Designing an antibody Fv against a Bacillaceae IDEAL domain-containing protein

The starting design was an antibody Fv that lay across the strands of an IDEAL domain-containing protein from Bacillaceae, with VH reaching onto a helix and VL onto a loop. All structures and changes in binding described here were computational predictions, not experimental observations.

Target sequence: MDVNGKIIQGEFDRINDEFVLNQVKHFTTQSTLNKDQMDSIYDYLMNHKDEEDGQILTLNEQMLVRLSQEESSQFIEDLNQIRDLYE

Starting design: VH: QVQLVQSGAEVKKPGSSVKVSCKASGYTSNIPTISWVRQAPGQGLEYLGIIFPIDGRTNYNEKFKGRVTITADKSTSTAYMELSSLRSEDTAVYYCARIFVRDKESGSGGVVWGQGTMVTVSS VL: DVVMTQSPLSLPVTLGQPASISCRSSQSLVDEEGVTLLYWFQQRPGQSPRRLIYEVSNRASGVPDRFSGSGSGTDFTLKISRVEAEDVGVYYCMQLLQLPLTFGQGTKLEIK

A model of the two together, with the target as the first chain:
Amino acid sequence: MDVNGKIIQGEFDRINDEFVLNQVKHFTTQSTLNKDQMDSIYDYLMNHKDEEDGQILTLNEQMLVRLSQEESSQFIEDLNQIRDLYE
Amino acid sequence: QVQLVQSGAEVKKPGSSVKVSCKASGYTSNIPTISWVRQAPGQGLEYLGIIFPIDGRTNYNEKFKGRVTITADKSTSTAYMELSSLRSEDTAVYYCARIFVRDKESGSGGVVWGQGTMVTVSS
Amino acid sequence: DVVMTQSPLSLPVTLGQPASISCRSSQSLVDEEGVTLLYWFQQRPGQSPRRLIYEVSNRASGVPDRFSGSGSGTDFTLKISRVEAEDVGVYYCMQLLQLPLTFGQGTKLEIK
């Protein structure tokens, strides 16, 4: 099932109960997230949602992805929709 | 106000290991992304690695491949850097830092350096 | 890896005179959003590095206006319009475009 959020894009694999993250902002990636990994990312972003500096992360251990505070909030919104797809 | 407080100075023998801690205080949440940088006496700044607590990913400087391990404990808001197989060339001040790329307020905010930890490796 | 090259490595300056430090990167530091990810730090003797300039030309909070940064792409310059005694230390450029994070070799500013 294709997921096209505000900040992320990917596919939910119902057979393996996993989300395949294909894109964050304009950066492409190939990351597979199970429920526990998804929940950990969500909780981290929620705990840091008030940080005006935003967040910095990596998709492939080389590229730095920078999220403004607003982009972090959009990421949280996208994750909320995807989290409901897990069993 | 965010502060990074590092563990105290260490004196080590060649071939041993050292583990430096970096506690983030002033956050209302768990630990931010932490980079580790060292500086040998009279030398420049040298990147060791970085940890992204959001997903636990790390990146290490290839120069130190196999000798550096960076971890984070979200429950205590503490990052750790362990350097193994110590040599005299590893004598340096070791810094943790939250290094960020954007600042709404002219470079305030997410750029915080720890006070540094002197590690001396001598026989 | 992005190689960062500073010049000069040693910069003796008379008090009140200008100083200029060059930093070059082995590739463009412009990201896909058009932001140039080049940063300057100052390290005074016996202290941790402190932020000085972010994204080429923006002074960090608390940095005197005698410090300015300029440049584009791969060529960058830090200028001090009138050197003061407190400016003694080592200056580093750094890139945040990609991992590993890389620094210039440092420029030691000292008073003649």

Numbering is sequential along each chain. Binder residues carry a VH or VL label, and unlabelled residues belong to the target. VH Phe52 rested on the strand residues Ile56, Leu57, Thr58 and Leu64, while VH Ile54 sat among Ile41, Tyr44, Leu45 and Leu57. VL Leu99 paired its backbone with that of Gln62. Around this largely nonpolar centre, the third VH loop faced the acidic Glu51 and Asp53, and the first VL loop met Lys25, His26 and Arg66.

The first variant, VH Phe52Asn, replaced the ring lying on Ile56, Leu57, Thr58 and Leu64. The modelled interaction became much weaker, and the starting design remained the current lead. No reliable pose emerged, but a small polar amide probably could not cover the nonpolar surface that the ring had buried.

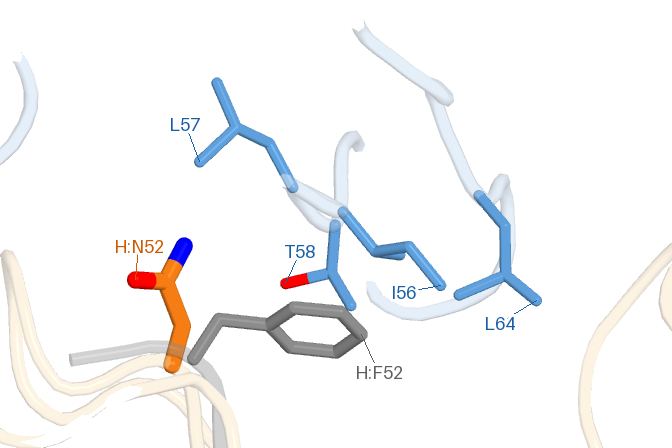
VH Phe52Asn is shown with the old side chain in gray, the new one in orange, and target Ile56, Leu57, Thr58 and Leu64 in blue. The close-ups each come from a single predicted structure, whose polar contacts are dashed; the text follows the consensus of the predictions, so the two can differ.

VH Asn59Arg changed a residue that hydrogen-bonded to the backbone of Glu61. It was predicted to destabilize the complex and was dropped. The pose was too uncertain to assign contacts. Arginine may have been too long to reproduce the short backbone bond, despite the acidic side chain nearby.

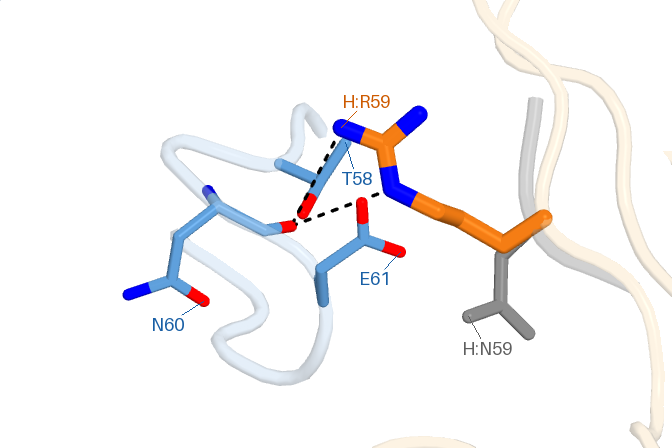
VH Asn59Arg is shown beside target Thr58, Asn60 and Glu61.

VL Leu37Gln altered a leucine that leaned against Arg66. The modelled interaction grew much stronger, making this variant the current lead. Glutamine kept the contact and added a hydrogen bond, and the backbone of VL Leu96 also bonded to Arg66, although the salt bridge from VL Asp31 was lost. An amide oxygen likely suited the charged end of the arginine better than a hydrocarbon did.

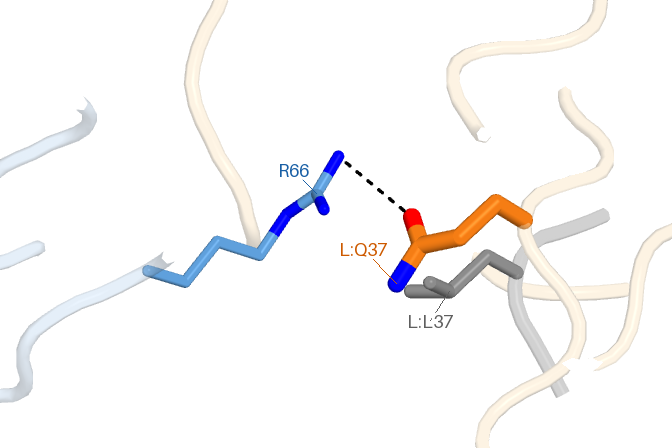
VL Leu37Gln is shown with target Arg66.

VL Glu32Pro + VL Leu96Ser changed a glutamate touching Phe27 and the leucine whose backbone bonded to Arg66. A large destabilization was predicted, so the pair was set aside. Proline lay against His26 and Phe27, and serine hydrogen-bonded to Arg66. Elsewhere, VH Arg57 lost its bonds to Ser31 and Thr58, and VH Arg102 came near the similarly charged Lys25. Those wider shifts may have caused the loss, which could not be assigned to either substitution.

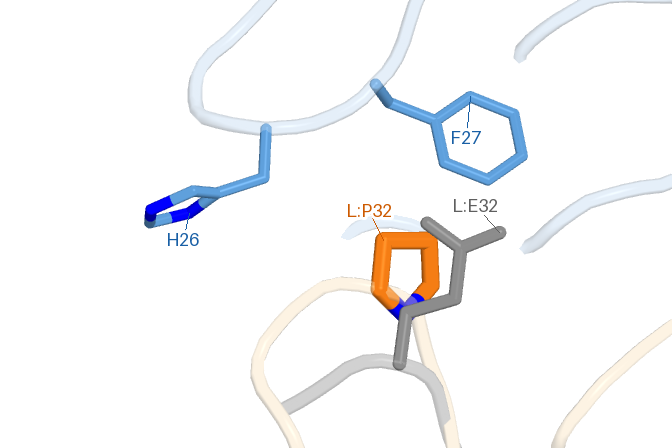
VL Glu32Pro is shown next to target His26 and Phe27.

VH Asp55Gln + VL Leu96Ser replaced an aspartate resting on Ile41, along with the same leucine at Arg66. This pair was predicted to stabilize the complex, and both substitutions entered the current lead. Glutamine lay along Leu57 and Thr58 and bonded to the Thr58 backbone, while serine engaged Arg66 through both backbone and side chain. Removing a charge from a nonpolar neighbourhood and adding hydrogen bonds could each have helped.

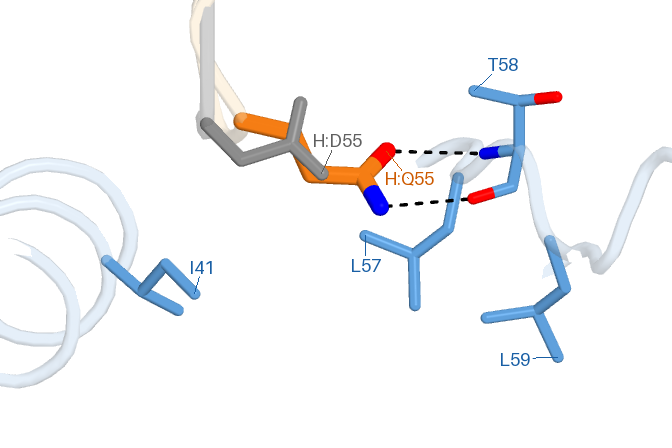
VH Asp55Gln is shown among target Ile41, Leu57, Thr58 and Leu59.

VH Ile54Phe put a ring where isoleucine fitted among Ile41, Tyr44, Leu45 and Leu57. The modelled interaction weakened sharply, and isoleucine stayed. Phenylalanine no longer touched Leu45, VH Pro53 came away from Tyr44, and VH Arg57 lost its bond to the Thr58 backbone. The ring was probably too bulky for the space between helix and strand.

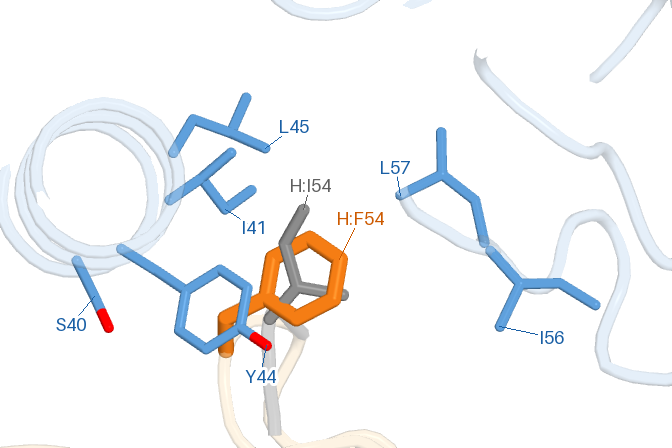
VH Ile54Phe is shown with target Ile41, Tyr44, Leu45 and Leu57.

The next variant was VH Asn30Ser + VH Phe52Val + VH Ile54Leu + VH Gln55Met. The asparagine had touched Tyr44 and His48, the phenylalanine and isoleucine had covered the nonpolar centre, and the glutamine had bonded to Thr58. The predicted complex was less stable, and the current lead was kept. Serine bonded to His48 and leucine retained the isoleucine's partners, but valine fell short of Thr58 and Leu64, and methionine touched Ile41 in place of the strand. With VH Arg57 also leaving Thr58, reduced coverage of the strands was a plausible cause.

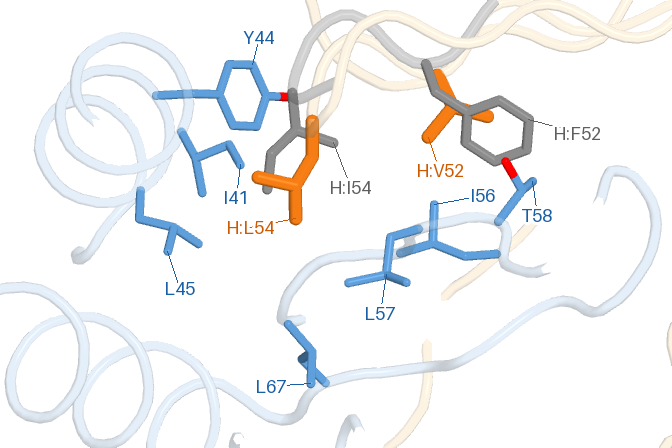
VH Ile54Leu and VH Phe52Val are shown against target Ile41, Tyr44, Leu45, Ile56, Leu57 and Thr58.

VH Phe52Tyr + VH Arg102Glu + VH Glu105Asp + VL Leu99Ile altered the ring on the strands, two residues that only grazed Asp53 and Glu52, and the leucine on Gln62 and Leu64. Together they greatly weakened the modelled interaction, and none was kept. Without a dependable pose, the cause remained open. Burying a hydroxyl, bringing negative charge toward an acidic loop, and changing the branching beside Gln62 were all possible costs.

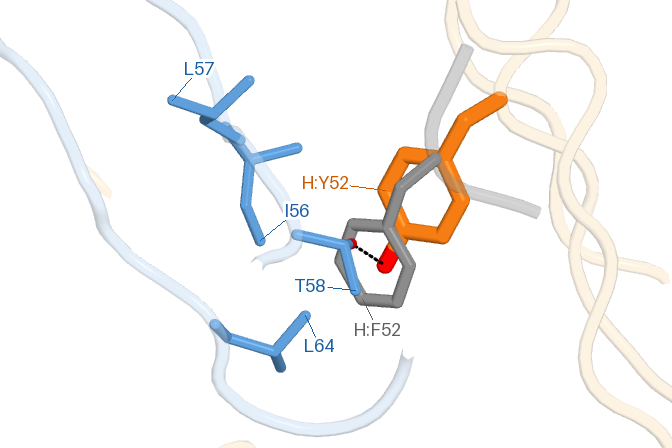
VH Phe52Tyr is shown with target Ile56, Leu57, Thr58 and Leu64.

VH Pro32Arg + VH Arg57Lys + VH Ser108Thr + VL Glu32Pro came next. The VH proline had only brushed Tyr44, the arginine had bonded to the Thr58 backbone, the serine had bonded to Asp53, and the glutamate had touched Phe27. The modelled interaction got stronger, and all four passed into the current lead. VH Arg32 formed salt bridges with Glu51 and Asp53, while VH Arg98 gave up its bridge to Glu51. VL Pro32 rested on His26 and Phe27, lysine touched Thr58 without the hydrogen bond, and threonine made no lasting contact. The new charge pairing was an appealing explanation, though it was not tested alone.

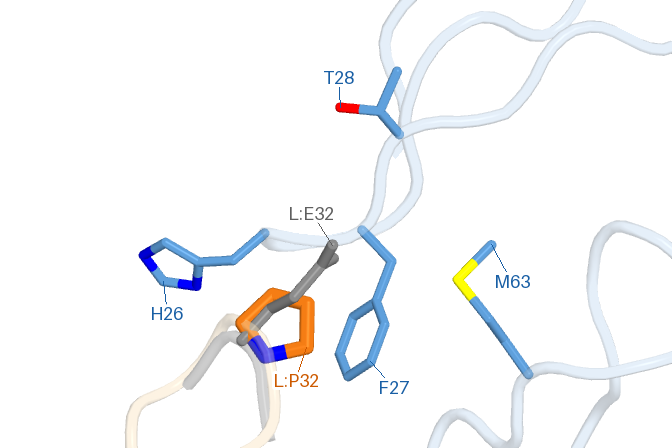
VL Glu32Pro is shown near target His26, Phe27, Thr28 and Met63.

VH Glu105Arg reversed the charge of a residue at the fringe of Glu52 and Asp53. Predicted stability was essentially unchanged, and the current lead stood. The arginine found no consistent partner, so this position was probably too peripheral for its charge to matter. Hydrogen bonds gained elsewhere brought no evident benefit.

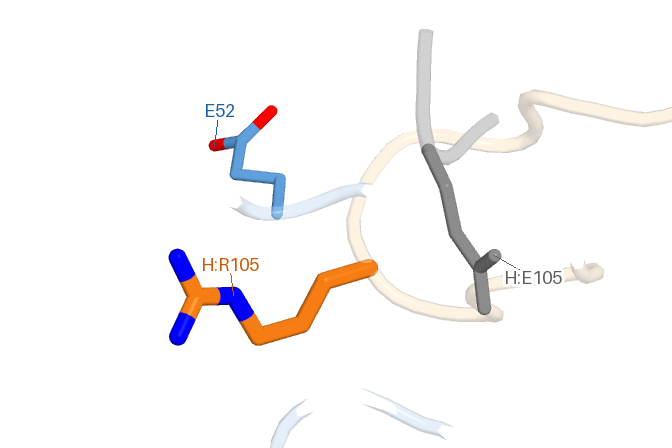
VH Glu105Arg is shown near target Glu52, with the old binder overlaid on the new pose.

VH Pro53Leu replaced a proline lying against Tyr44. It was predicted to destabilize the complex and was not adopted. Leucine still touched Tyr44, while VH Thr33 exchanged its packing against Ile56 for a bond to that residue's backbone. The contacts did not clearly explain the loss, though proline may have helped shape the loop between VH Phe52 and VH Ile54.

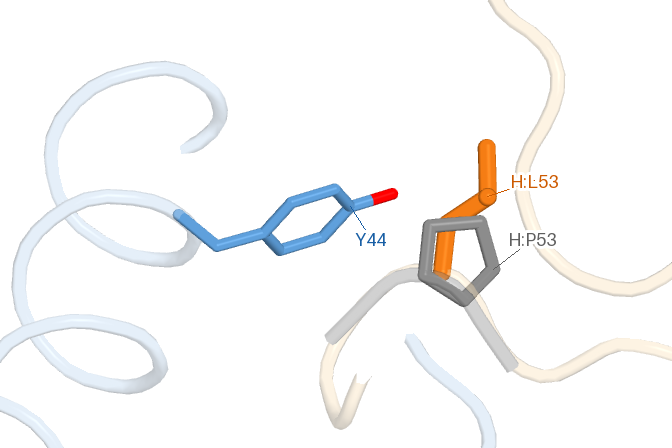
VH Pro53Leu is shown beside target Tyr44.

VL Glu33Trp removed a glutamate that formed a salt bridge with Lys25, touched His26 and Phe27, and sat near the similarly charged Glu71. The result was a weaker modelled interaction, so glutamate remained. Tryptophan contacted Lys25, Phe27 and Val65 and bonded to the Lys25 backbone, but VL Asp31 left Phe27 and VL Pro32 left His26. The added surface apparently did not repay the lost salt bridge and disturbed neighbours.

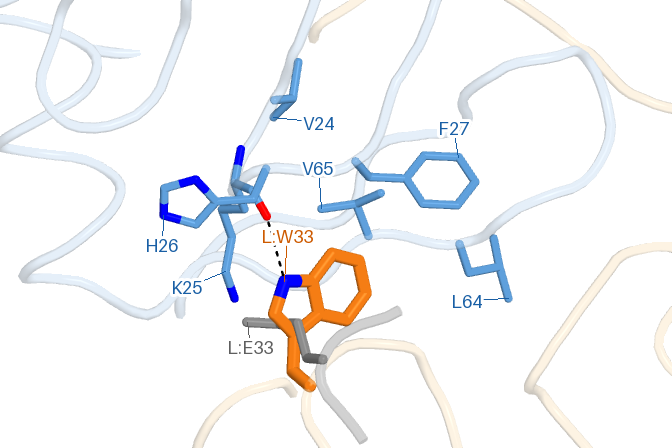
VL Glu33Trp is shown among target Lys25, His26, Phe27 and Val65.

VL Glu33Thr + VL Gln37Leu changed the same partner of Lys25 and the glutamine bonded to Arg66. The modelled interaction weakened, leaving the current lead in place. Threonine touched Lys25, His26 and Phe27, and leucine lay against Arg66, but both polar links were gone. This agreed with the earlier single substitutions at these positions, although the share of each was unknown.

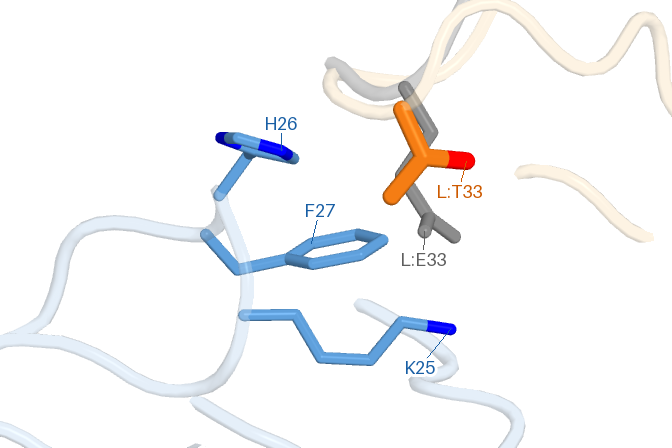
VL Glu33Thr is shown with target Lys25, His26 and Phe27.

VH Arg32Asn + VH Ile54Leu + VH Gln55Glu + VL Pro32Gly changed the arginine bridging Glu51 and Asp53, the isoleucine on Tyr44, Leu45 and Leu57, the glutamine on Leu57 and Thr58, and the proline on His26 and Phe27. The set was predicted to destabilize the complex severely and was discarded. Asparagine bonded to the Gly54 backbone in place of the salt bridges, and glycine scarcely reached the target loop. Leucine touched more of the target, and glutamate kept the glutamine's contacts. Lost charge pairing and a looser VL loop may both have contributed.

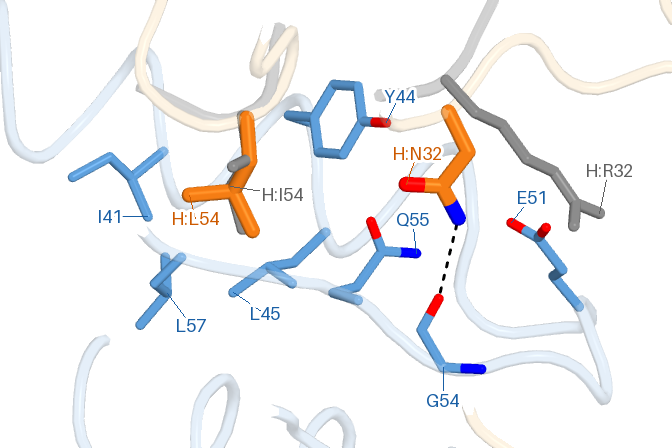
VH Ile54Leu and VH Arg32Asn are shown with target Ile41, Tyr44, Leu45, Glu51, Gly54, Gln55 and Leu57.

VH Arg32Asn + VH Phe52Tyr + VH Phe100Tyr + VL Leu99His replaced the same arginine, two rings that both touched Ile56 and Leu64, and the leucine on Gln62 and Leu64. The modelled interaction was far weaker, and the current lead was retained. Asparagine again traded the salt bridges for a bond to Gly54, and VH Tyr52 missed Leu64, while VH Tyr100 and VL His99 kept their predecessors' contacts. The likely costs were the missing charge and added polarity over a nonpolar surface, but they could not be separated.

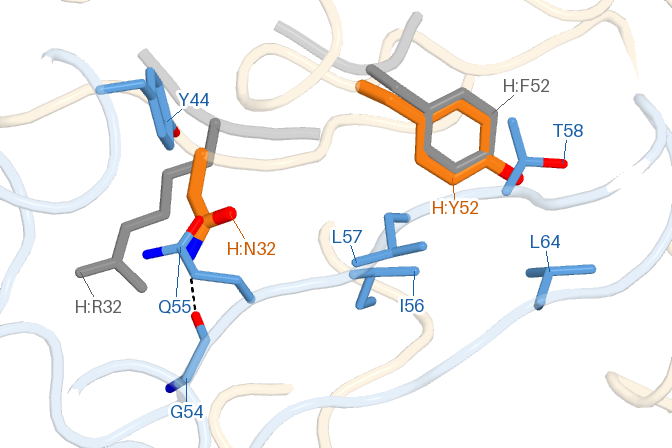
VH Phe52Tyr and VH Arg32Asn are shown with target Tyr44, Gly54, Ile56, Leu57, Thr58 and Leu64.

The best design overall carried VH Pro32Arg + VH Asp55Gln + VH Arg57Lys + VH Ser108Thr + VL Glu32Pro + VL Leu37Gln + VL Leu96Ser. Its interface was confidently predicted, and its modelled interaction was much stronger than that of the starting design.

Final design: VH: QVQLVQSGAEVKKPGSSVKVSCKASGYTSNIRTISWVRQAPGQGLEYLGIIFPIQGKTNYNEKFKGRVTITADKSTSTAYMELSSLRSEDTAVYYCARIFVRDKESGTGGVVWGQGTMVTVSS VL: DVVMTQSPLSLPVTLGQPASISCRSSQSLVDPEGVTQLYWFQQRPGQSPRRLIYEVSNRASGVPDRFSGSGSGTDFTLKISRVEAEDVGVYYCMQSLQLPLTFGQGTKLEIK

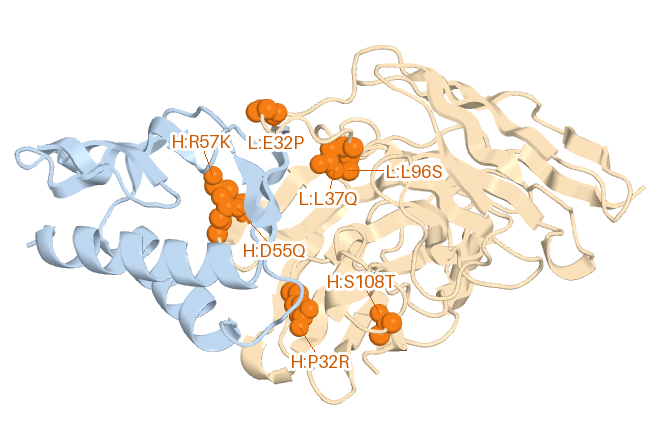
The whole final complex is shown with the target in pale blue, the binder in pale orange, and side chains that differ from the start as orange spheres.

Against this target, the predictions favored a closely fitted nonpolar centre, with phenylalanine at VH 52 on the strands, proline at VH 53 against Tyr44, and isoleucine at VH 54 between helix and strand. VH Phe100 and VL Leu99 completed the cover over Leu64, though neither was varied alone. At the rim they favored matched polar partners, most clearly glutamine at VL 37 for Arg66, along with glutamate at VL 33 for Lys25 and asparagine over arginine at VH 59. Support came only from combined substitutions for arginine at VH 32 facing Glu51 and Asp53, glutamine at VH 55 along Thr58, serine at VL 96 beside Arg66, and proline at VL 32 on His26 and Phe27. The predictions argued against shrinking the central ring or making it polar, placing a bulky ring at VH 54, and trading the polar links to Lys25 and Arg66 for nonpolar contact.